The binder covers a patch of a bacterial PepSY domain-containing protein where a helix runs alongside a group of strands and their connecting loops. Small hydrophobic and aromatic side chains share this surface with charged ones, many of them lysines.

Target sequence: MKHILTAAALMLASGLASAAADCPKAPQNQWLPVLEMQKKIVNEYGFAIKRFVTDGNCYEIYGWGLNEAKTKFVEVEVYFNPVTGAIVKKKARD

Starting minibinder, 94 residues: MTPLEKMIEFIKAVIEMDPNGELDEEEFEEEMKEFFELLGPFQNDPQLQATALEILMLYAENADDGEMTKKGFIRFLKKALKFLEEVKEEEEDQ

The two are predicted to dock like this:
């Protein structure tokens, strides 16, 4: 069994139970291509991506980003509007 | 030790213990957490902020389809080590 699948199952179970973000319902042909979204996440928002998934009507990542003070990297879970690429919800462990 | 020296020593240790990226998921998770903890102080040092950015770009280049795998992480660490040793050598020349 791949270790990635085990980690994904644990995180998906937690996320599905409590905190899926409300992204607009949109036909998938209006969604940003995955590579374009990933580039935006890294280059514009400055996140390091550990895992990229689709969660309901959102793109979602698990990874790292700077805290508000920009003094350290913290684990983040971030949901994006897949049409615009805008952050809909960000959960950070400070 | 300086933040740069701490990072170099950490990367060397990880590569030496697991040169092919075959450690289990629990060890991989802890190594990534420690890597990002060690990267934080680079943001507090004007001489290392650009270095931190280059490291994040190398990290992104070594993710597989937007997911960092254990083999990808080791590949990334090898490239990061070469770059960081060059940065350290340049600092010693100043």
């Amino acid at each position: 069994m791949k270790h990635i699948l085990t980690a994904a199952a644990l995180m998906l179970a937690s996320g599905l139970a409590s905190a899926a973000a409300d992204c607009p319902k949109a036909p998938q042909n209006q969604w940003l291509p995955v590579l374009e979204m990933q580039k935006k996440i890294v280059n514009e928002y400055g996140f390091a991506i550990k895992r990229f998934v689709t969660d309901g009507n959102c793109y979602e990542i698990y990874g790292w980003g700077l805290n508000e003070a920009k003094t350290k990297f913290v684990e983040v879970e971030v949901y994006f509007n897949p049409v615009t690429g805008a952050i809909v919800k960000k959960k950070a462990r400070d | 030790m300086t933040p740069l020296e701490k990072m170099i020593e950490f990367i060397k240790a990880v590569i030496e213990m697991d040169p092919n990226g075959e450690l289990d998921e629990e060890e991989f998770e802890e190594e990534m957490k420690e890597f990002f903890e060690l990267l934080g102080p680079f943001q507090n040092d004007p001489q290392l902020q650009a270095t931190a950015l280059e490291i994040l770009m190398l990290y992104a280049e070594n993710a597989d389809d937007g997911e960092m795998t254990k083999k990808g992480f080791i590949r990334f660490l090898k490239k990061a080590l070469k770059f960081l040793e060059e940065v350290k050598e340049e600092e010693e020349d100043q």

At the start, the binder's second helix lies across target A48, K50, W64 and F73. Its third helix meets target V42, A48 and I49, and the following loop reaches target Q38, K50 and R51. All structures and outcomes here come from computer modelling of the interface, and none has been confirmed by experiment.

Each round mutates the current lead, initially the starting design, and is compared with it. Mutations carry forward only when a variant takes the lead.

## Round 1: K33E and M68G

Binder K33 forms a salt bridge with target E75 while sitting near the like charge of R93, and binder M68 shares a backbone hydrogen bond with target K50. What do K33E and M68G do together?

Prediction: Predicted binding is much weaker, and the binder cannot be placed reliably. Glutamate might repel target E75 and glycine might loosen the loop, but their effects cannot be separated.

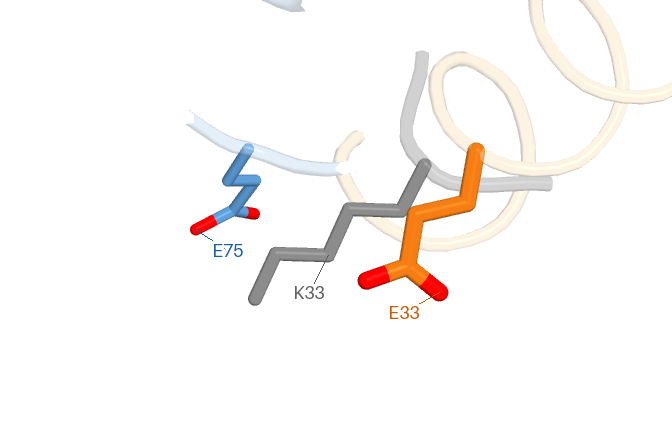
K33E beside target E75, with the old side chain gray, the new one orange and target residues blue. Throughout, dashed lines are the polar contacts of just the one model drawn; the text follows the consensus of the predictions, so the two can differ.

## Round 2: N44Q and Y59L

On the second helix, binder N44 grazes target K70 and T71. On the third, binder Y59 rests against target A48 and I49 and hydrogen-bonds to the I49 backbone. How do N44Q and Y59L fare?

Prediction: The modelled interface improves greatly, and this variant becomes the current lead. Binder Q44 hydrogen-bonds to the target K70 backbone, while L59 only skims target A48, I49 and W64. Binder M57 gains contact with target K39, and binder L56 leaves target F73. Glutamine's longer reach may help, as may a resettling of the helix around the smaller leucine, but neither can take sole credit.

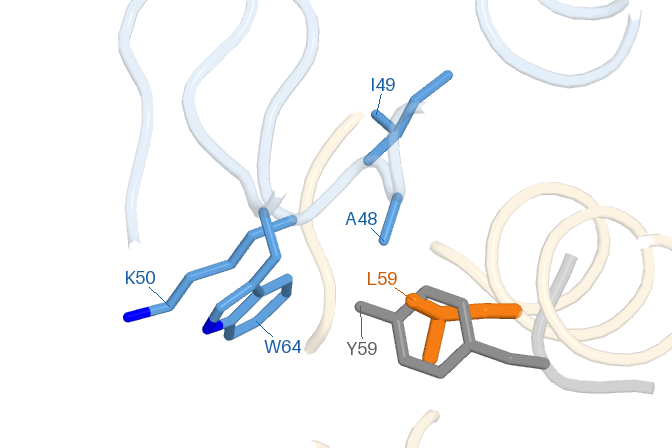
Y59L with target A48, I49, K50 and W64.

## Round 3: L53M

Binder L53, in the third helix, leans on target V42. Does the more flexible side chain of L53M make a difference?

Prediction: The mutation is predicted to be tolerated, and the current lead stays. Methionine touches target N43 as well as V42, but one hydrophobic side chain seems to serve about as well as the other.

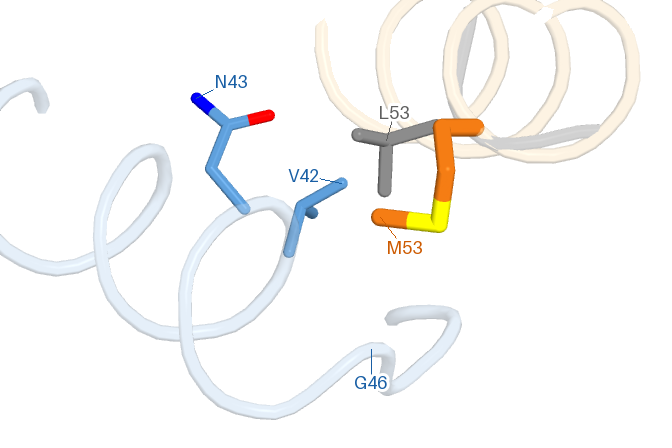
L53M near target V42, N43 and G46.

## Round 4: L39Y and M68E

Binder L39, in the second helix, contacts target F73, while binder M68 lies against target K50 and bonds to its backbone. What follows from L39Y with M68E?

Prediction: The pair underperforms badly in silico. Tyrosine still meets target F73, but binder E68 has no stable contact. Despite some new packing by the third helix, the salt bridge from binder E29 to target K50 disappears, as does the backbone bond from binder G66 to target F52. A dislodged loop is plausible, though the bulkier tyrosine may contribute.

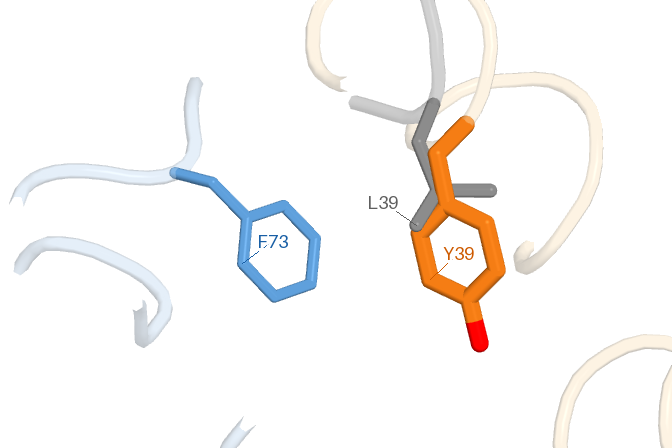
L39Y next to target F73.

## Round 5: M32D

In the second helix, binder M32 nestles against target K50 and W64. What happens when M32D puts a negative charge there?

Prediction: Predicted binding is weaker. Aspartate keeps contact with target W64 and forms a salt bridge with K50, but binder E29 loses its own bridge to that lysine. The variant probably trades one ion pair for another while giving up methionine's hydrophobic surface.

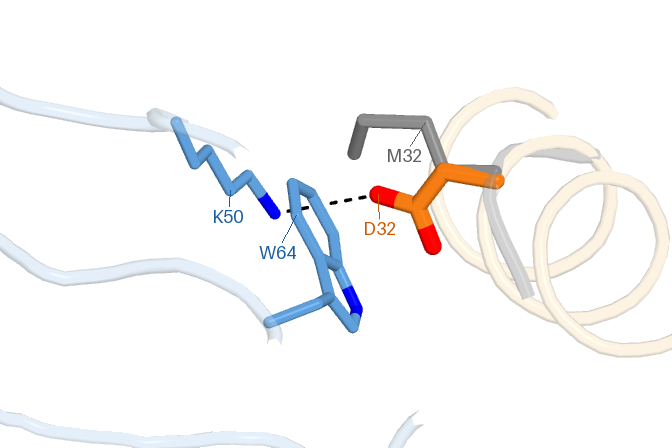
M32D with target K50 and W64.

## Round 6: E29I

Binder E29, a turn earlier on the same helix, pairs with the positive charge of target K50. How does the hydrophobic replacement E29I compare?

Prediction: The modelled interface deteriorates sharply. Isoleucine finds no lasting partner, and binder Q43 loses contact with target F73. The likeliest cause is the missing salt bridge, which an uncharged side chain cannot replace.

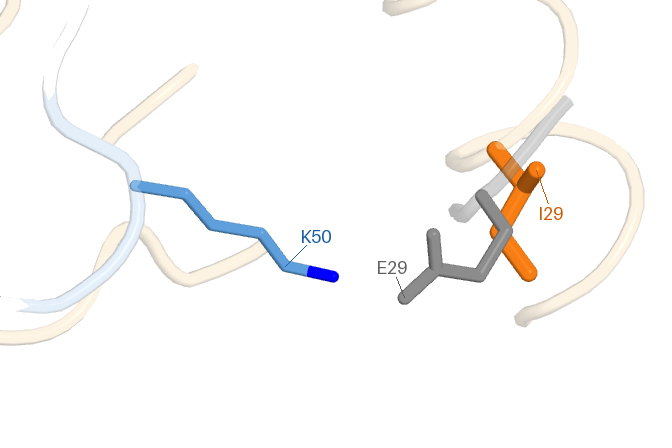
E29I beside target K50.

## Round 7: L56Y and L59V

In the third helix, binder L56 sits against target V42 and A48, and binder L59 brushes target A48, I49 and W64. What if L56Y enlarges one while L59V shrinks the other?

Prediction: This variant is expected to be a far weaker binder, and its position on the target is uncertain. Tyrosine may crowd the site, and valine is less suited to helices than leucine, but there are no dependable contacts to check either idea against.

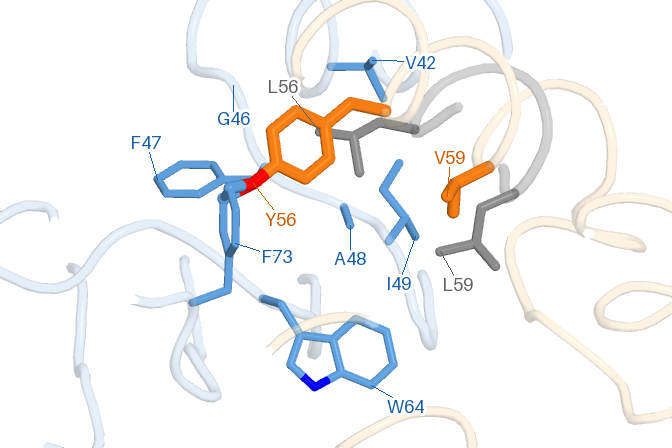
L56Y and L59V among target V42, A48, I49, W64 and F73.

## Round 8: L59Y and M68W

Binder L59 makes only glancing contact around target A48 and I49, and binder M68 holds the target K50 backbone. What comes of restoring tyrosine with L59Y alongside M68W?

Prediction: The combination is predicted to be highly damaging. Both new residues hydrogen-bond to the target I49 backbone, but the loop's backbone bond to K50 is gone. Binder L56 also leaves target A48, and binder M57 leaves target K39 and V42. Although other contacts appear, the large rings may push the third helix out of place.

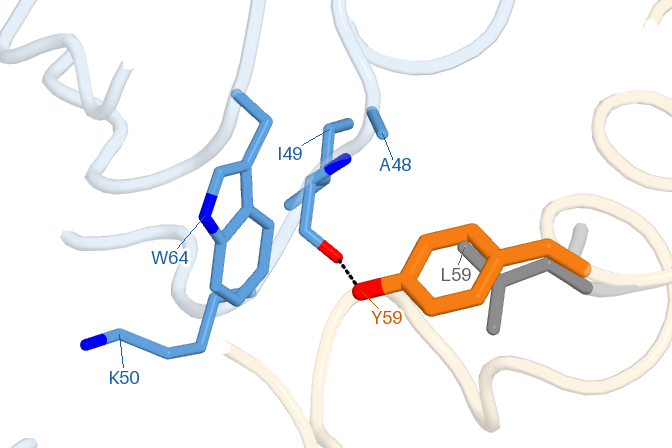
L59Y with target A48, I49, K50 and W64, the old binder overlaid on the new pose.

## Round 9: Q44D

Binder Q44 hydrogen-bonds to the backbone of K70 in a target loop. What is the effect of Q44D?

Prediction: Predicted binding is far weaker. Aspartate makes no persistent contact, and binder Q43 slips off target F73. Aspartate is shorter than glutamine and its charged side chain cannot donate a hydrogen bond, which probably costs the link to this loop.

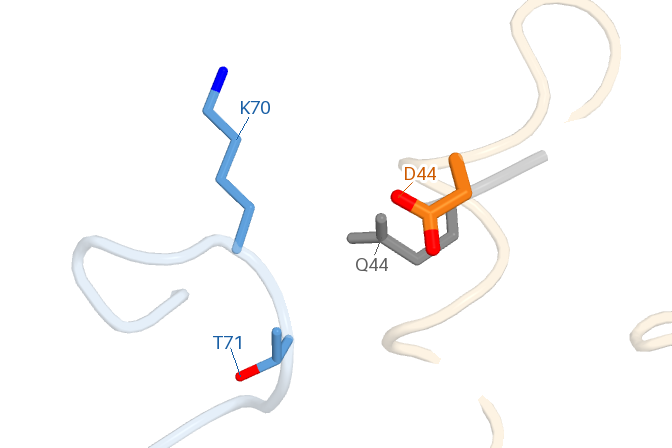
Q44D near target K70 and T71.

## Round 10: L53P and L56P

Binder L53 and L56 both touch target V42, and L56 also reaches target A48. How does the third helix respond to L53P and L56P?

Prediction: The variant underperforms by a wide margin in silico. Binder P53 hardly reaches target V42, and P56 retains only target A48. Proline lacks the backbone amide hydrogen that a helix relies on, so distortion probably adds to the lost packing.

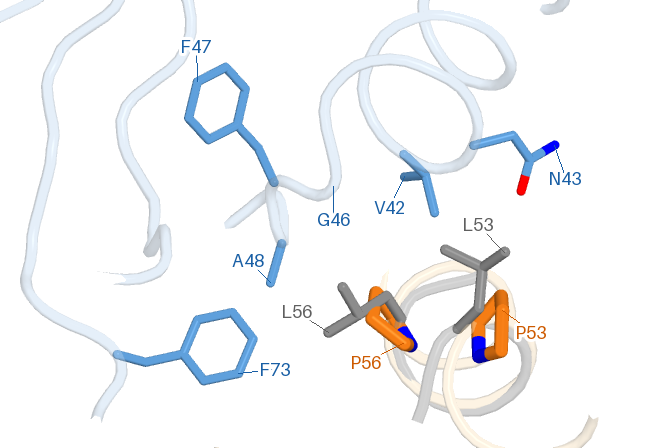
L53P and L56P with target V42, N43, A48 and F73.

## Round 11: F36A and A60T

Binder F36 projects from the second helix onto target A48, W64 and F73, while binder A60 in the third just reaches target I49. Where do F36A and A60T leave the design?

Prediction: The modelled interface deteriorates severely, with no trustworthy arrangement of the complex. Removing the ring from a hydrophobic cluster is a plausible cause, but this pair cannot exclude a role for threonine.

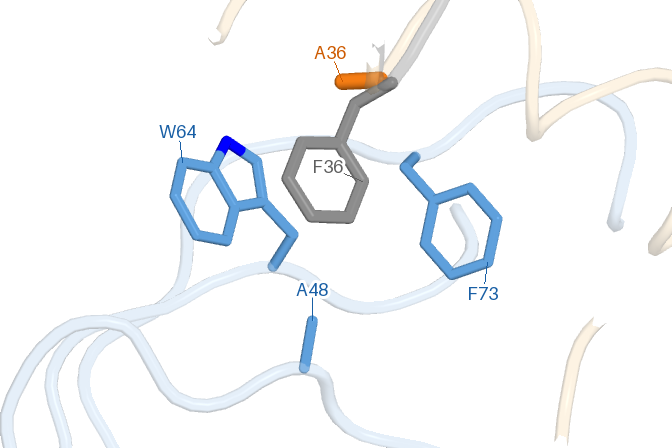
F36A with target A48, W64 and F73, the variant overlaid on the earlier design's pose.

## Round 12: F36A

What does F36A do on its own, removing the ring that contacts target A48, W64 and F73 while leaving binder A60 as it is?

Prediction: Predicted binding is again much weaker, and the binder finds no reliable placement. F36A is therefore enough to cause a large loss, presumably because a methyl group cannot fill the ring's space. The effect of A60T remains unknown.

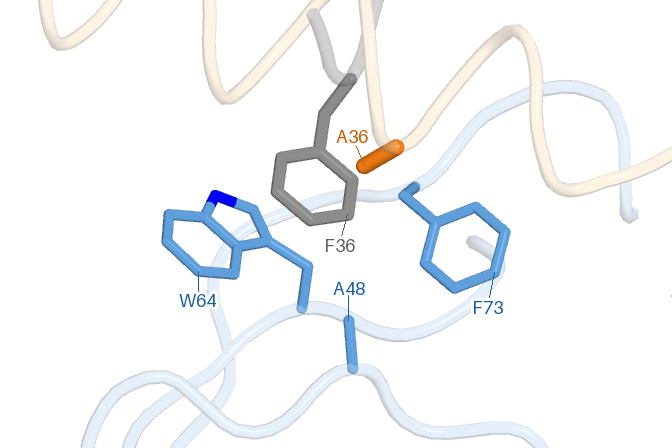
F36A beside target A48, W64 and F73.

## Round 13: A60L

Binder A60 has only a faint contact with target I49. What does the larger side chain of A60L change?

Prediction: The mutation is predicted to be advantageous and joins N44Q and Y59L in the current lead. Leucine lies against Q38, K39 and V42 on the target helix, while binder M57 gives up target K39. Leucine likely fills space that alanine leaves open, covering the valine and the nonpolar stems of the glutamine and lysine.

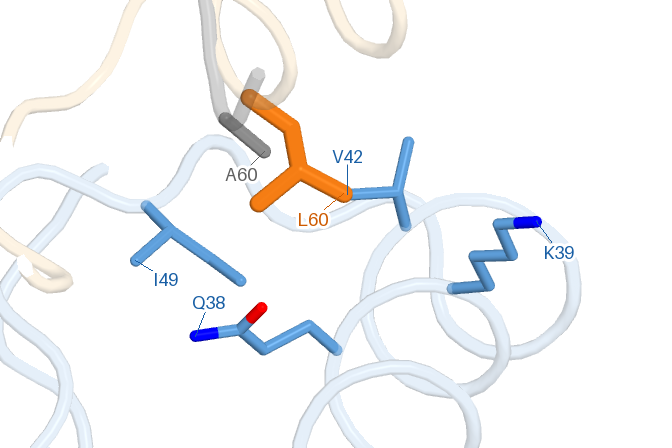
A60L with target Q38, K39, V42 and I49.

## Round 14: L53Q

Binder L53 still rests on target V42. How does a polar side chain behave there, in L53Q?

Prediction: Predicted binding is essentially unchanged, so the current lead keeps leucine. Glutamine hydrogen-bonds to the target V42 backbone, which may offset the lost hydrophobic contact.

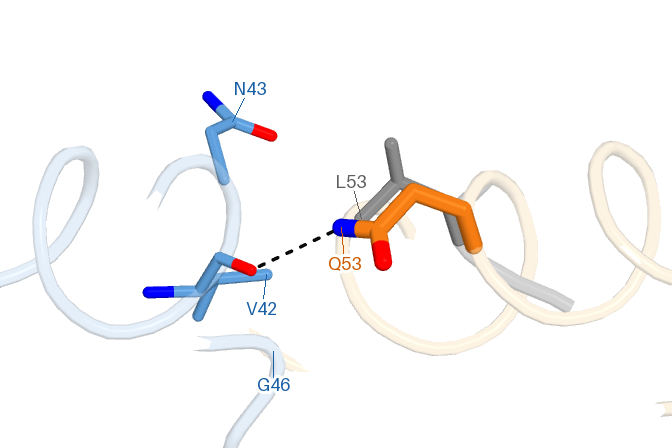
L53Q near target V42, N43 and G46.

## Round 15: Q43V and L59Y

Binder Q43, in the second helix, contacts target L66, and binder L59 lightly touches target A48 and I49. What results from Q43V with L59Y?

Prediction: The variant is expected to be a much weaker binder. Valine meets target L66 and F73, and tyrosine regains its packing and its bond to the target I49 backbone. Binder Q44 switches its backbone partner from target K70 to T71. These contacts do not clearly explain the loss. Tyrosine is a suspect, given round 8, but neither round isolates it.

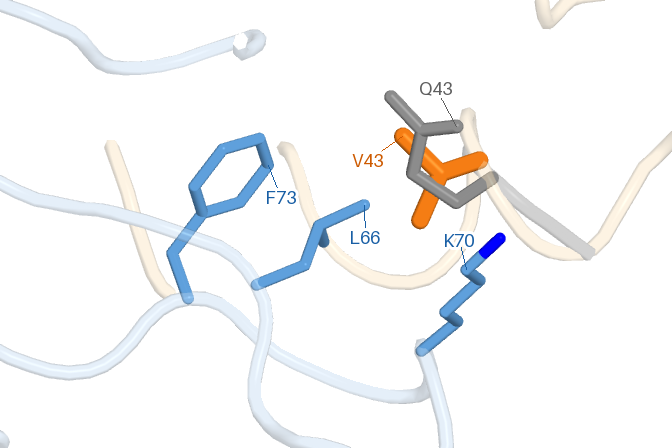
Q43V with target L66, K70 and F73.

## Round 16: G40V and G66Y

Binder G40, in the second helix, skirts target T71, K72 and F73, and binder G66, in the loop, shares a backbone hydrogen bond with target F52. What happens when G40V and G66Y add side chains?

Prediction: The modelled interface deteriorates markedly. Valine presses against target T71, K72 and F73, and tyrosine keeps the backbone bond while contacting target V34 and F52. Binder M32, however, loses target K50. The added contacts may conceal strain, since glycine allows close approaches and backbone shapes that other residues resist.

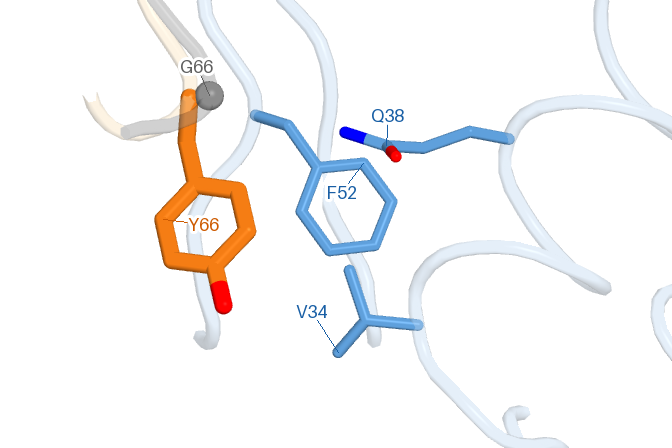
G66Y beside target V34, Q38 and F52.

## Round 17: F36H

Binder F36 spans target A48, W64 and F73. How does a different ring fit, with F36H?

Prediction: The mutation is predicted to be very damaging. Histidine keeps only target W64, although binder L56 picks up target G46. The smaller, more polar ring seems a poor match for this hydrophobic patch.

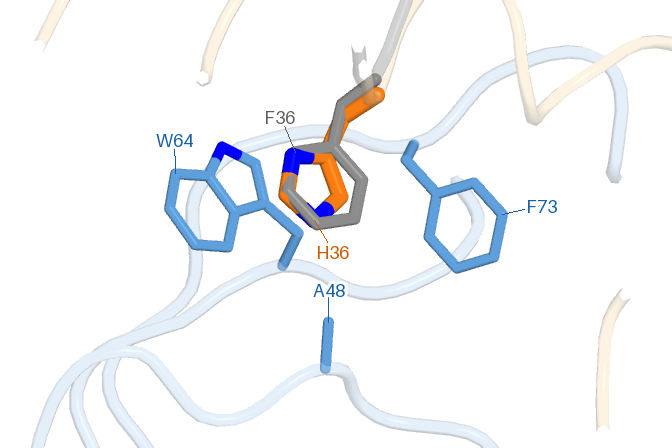
F36H with target A48, W64 and F73.

## Round 18: F36M

What if F36M replaces the binder's ring with a flexible chain facing target A48, W64 and F73?

Prediction: The variant performs on a par with the current lead in silico, and F36 stays. Methionine reaches the same target residues. Taken with alanine and histidine, this suggests that hydrophobic bulk matters more here than aromaticity.

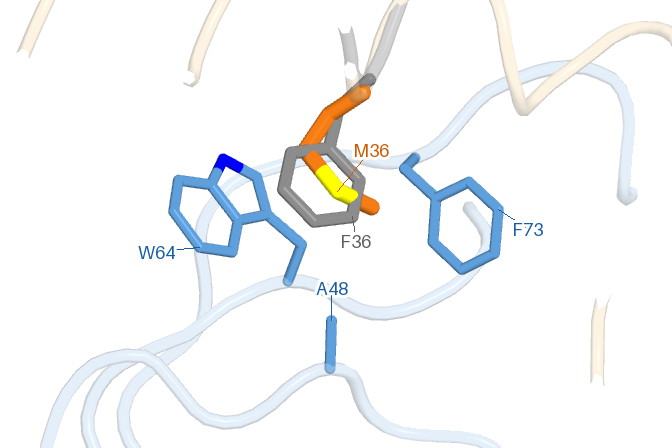
F36M near target A48, W64 and F73.

## Round 19: F36W and L39Q

Binder F36 covers target A48, W64 and F73, with binder L39 also against F73. What do F36W and L39Q bring?

Prediction: Predicted binding is substantially weaker. Both new residues keep their predecessors' partners and the third helix gains contacts, so the contacts offer no explanation. Tryptophan may be too bulky, or glutamine too polar beside target F73.

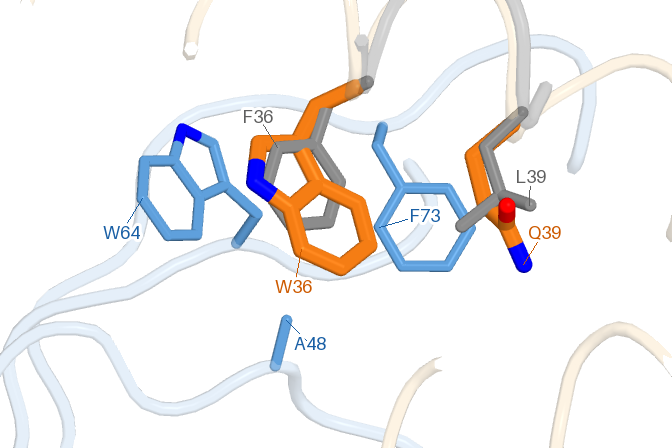
F36W and L39Q with target A48, W64 and F73.

## The best design

The best design overall comes from round 13 and carries N44Q, Y59L and A60L. It is expected to be a far stronger binder than the starting design, and its interface is modelled with confidence.

Final sequence: MTPLEKMIEFIKAVIEMDPNGELDEEEFEEEMKEFFELLGPFQQDPQLQATALEILMLLLENADDGEMTKKGFIRFLKKALKFLEEVKEEEEDQ

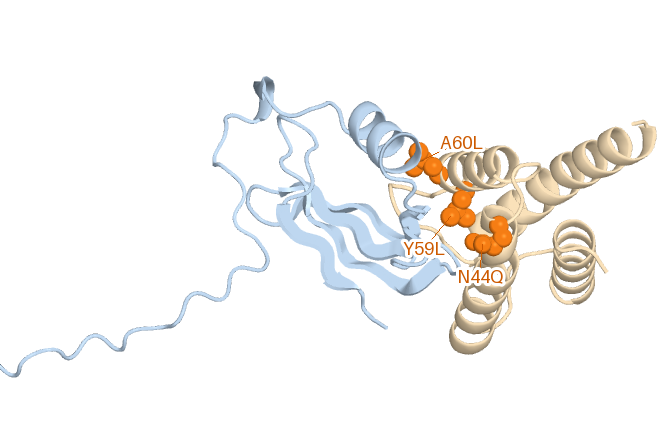
The whole final complex, with the target pale blue, the binder pale orange and the side chains of N44Q, Y59L and A60L as orange spheres.

## What this target wants

The predictions favor a sizeable hydrophobic side chain at binder position 36, either phenylalanine or methionine, against target A48, W64 and F73. Binder M32, L39 and L56 surround it with further nonpolar contact. Leucine is favored over alanine at position 60, where it reaches the target helix, while position 53 accepts leucine, methionine or glutamine.

Around this core, the favored polar links are a salt bridge from binder E29 to target K50, a hydrogen bond from binder Q44 to the target K70 backbone, and backbone pairing of binder G66 and M68 with target F52 and K50.

The clearest things to avoid in the binder are alanine or histidine at 36, isoleucine at 29, and aspartate at 32 or 44. Prolines in the third helix, tyrosine at 59, replacements for M68, and side chains at G40 and G66 also accompany weaker predicted binding, though that evidence comes only from paired mutations. Several of those variants gain contacts and still underperform in silico, so a new contact has to be weighed against what it displaces.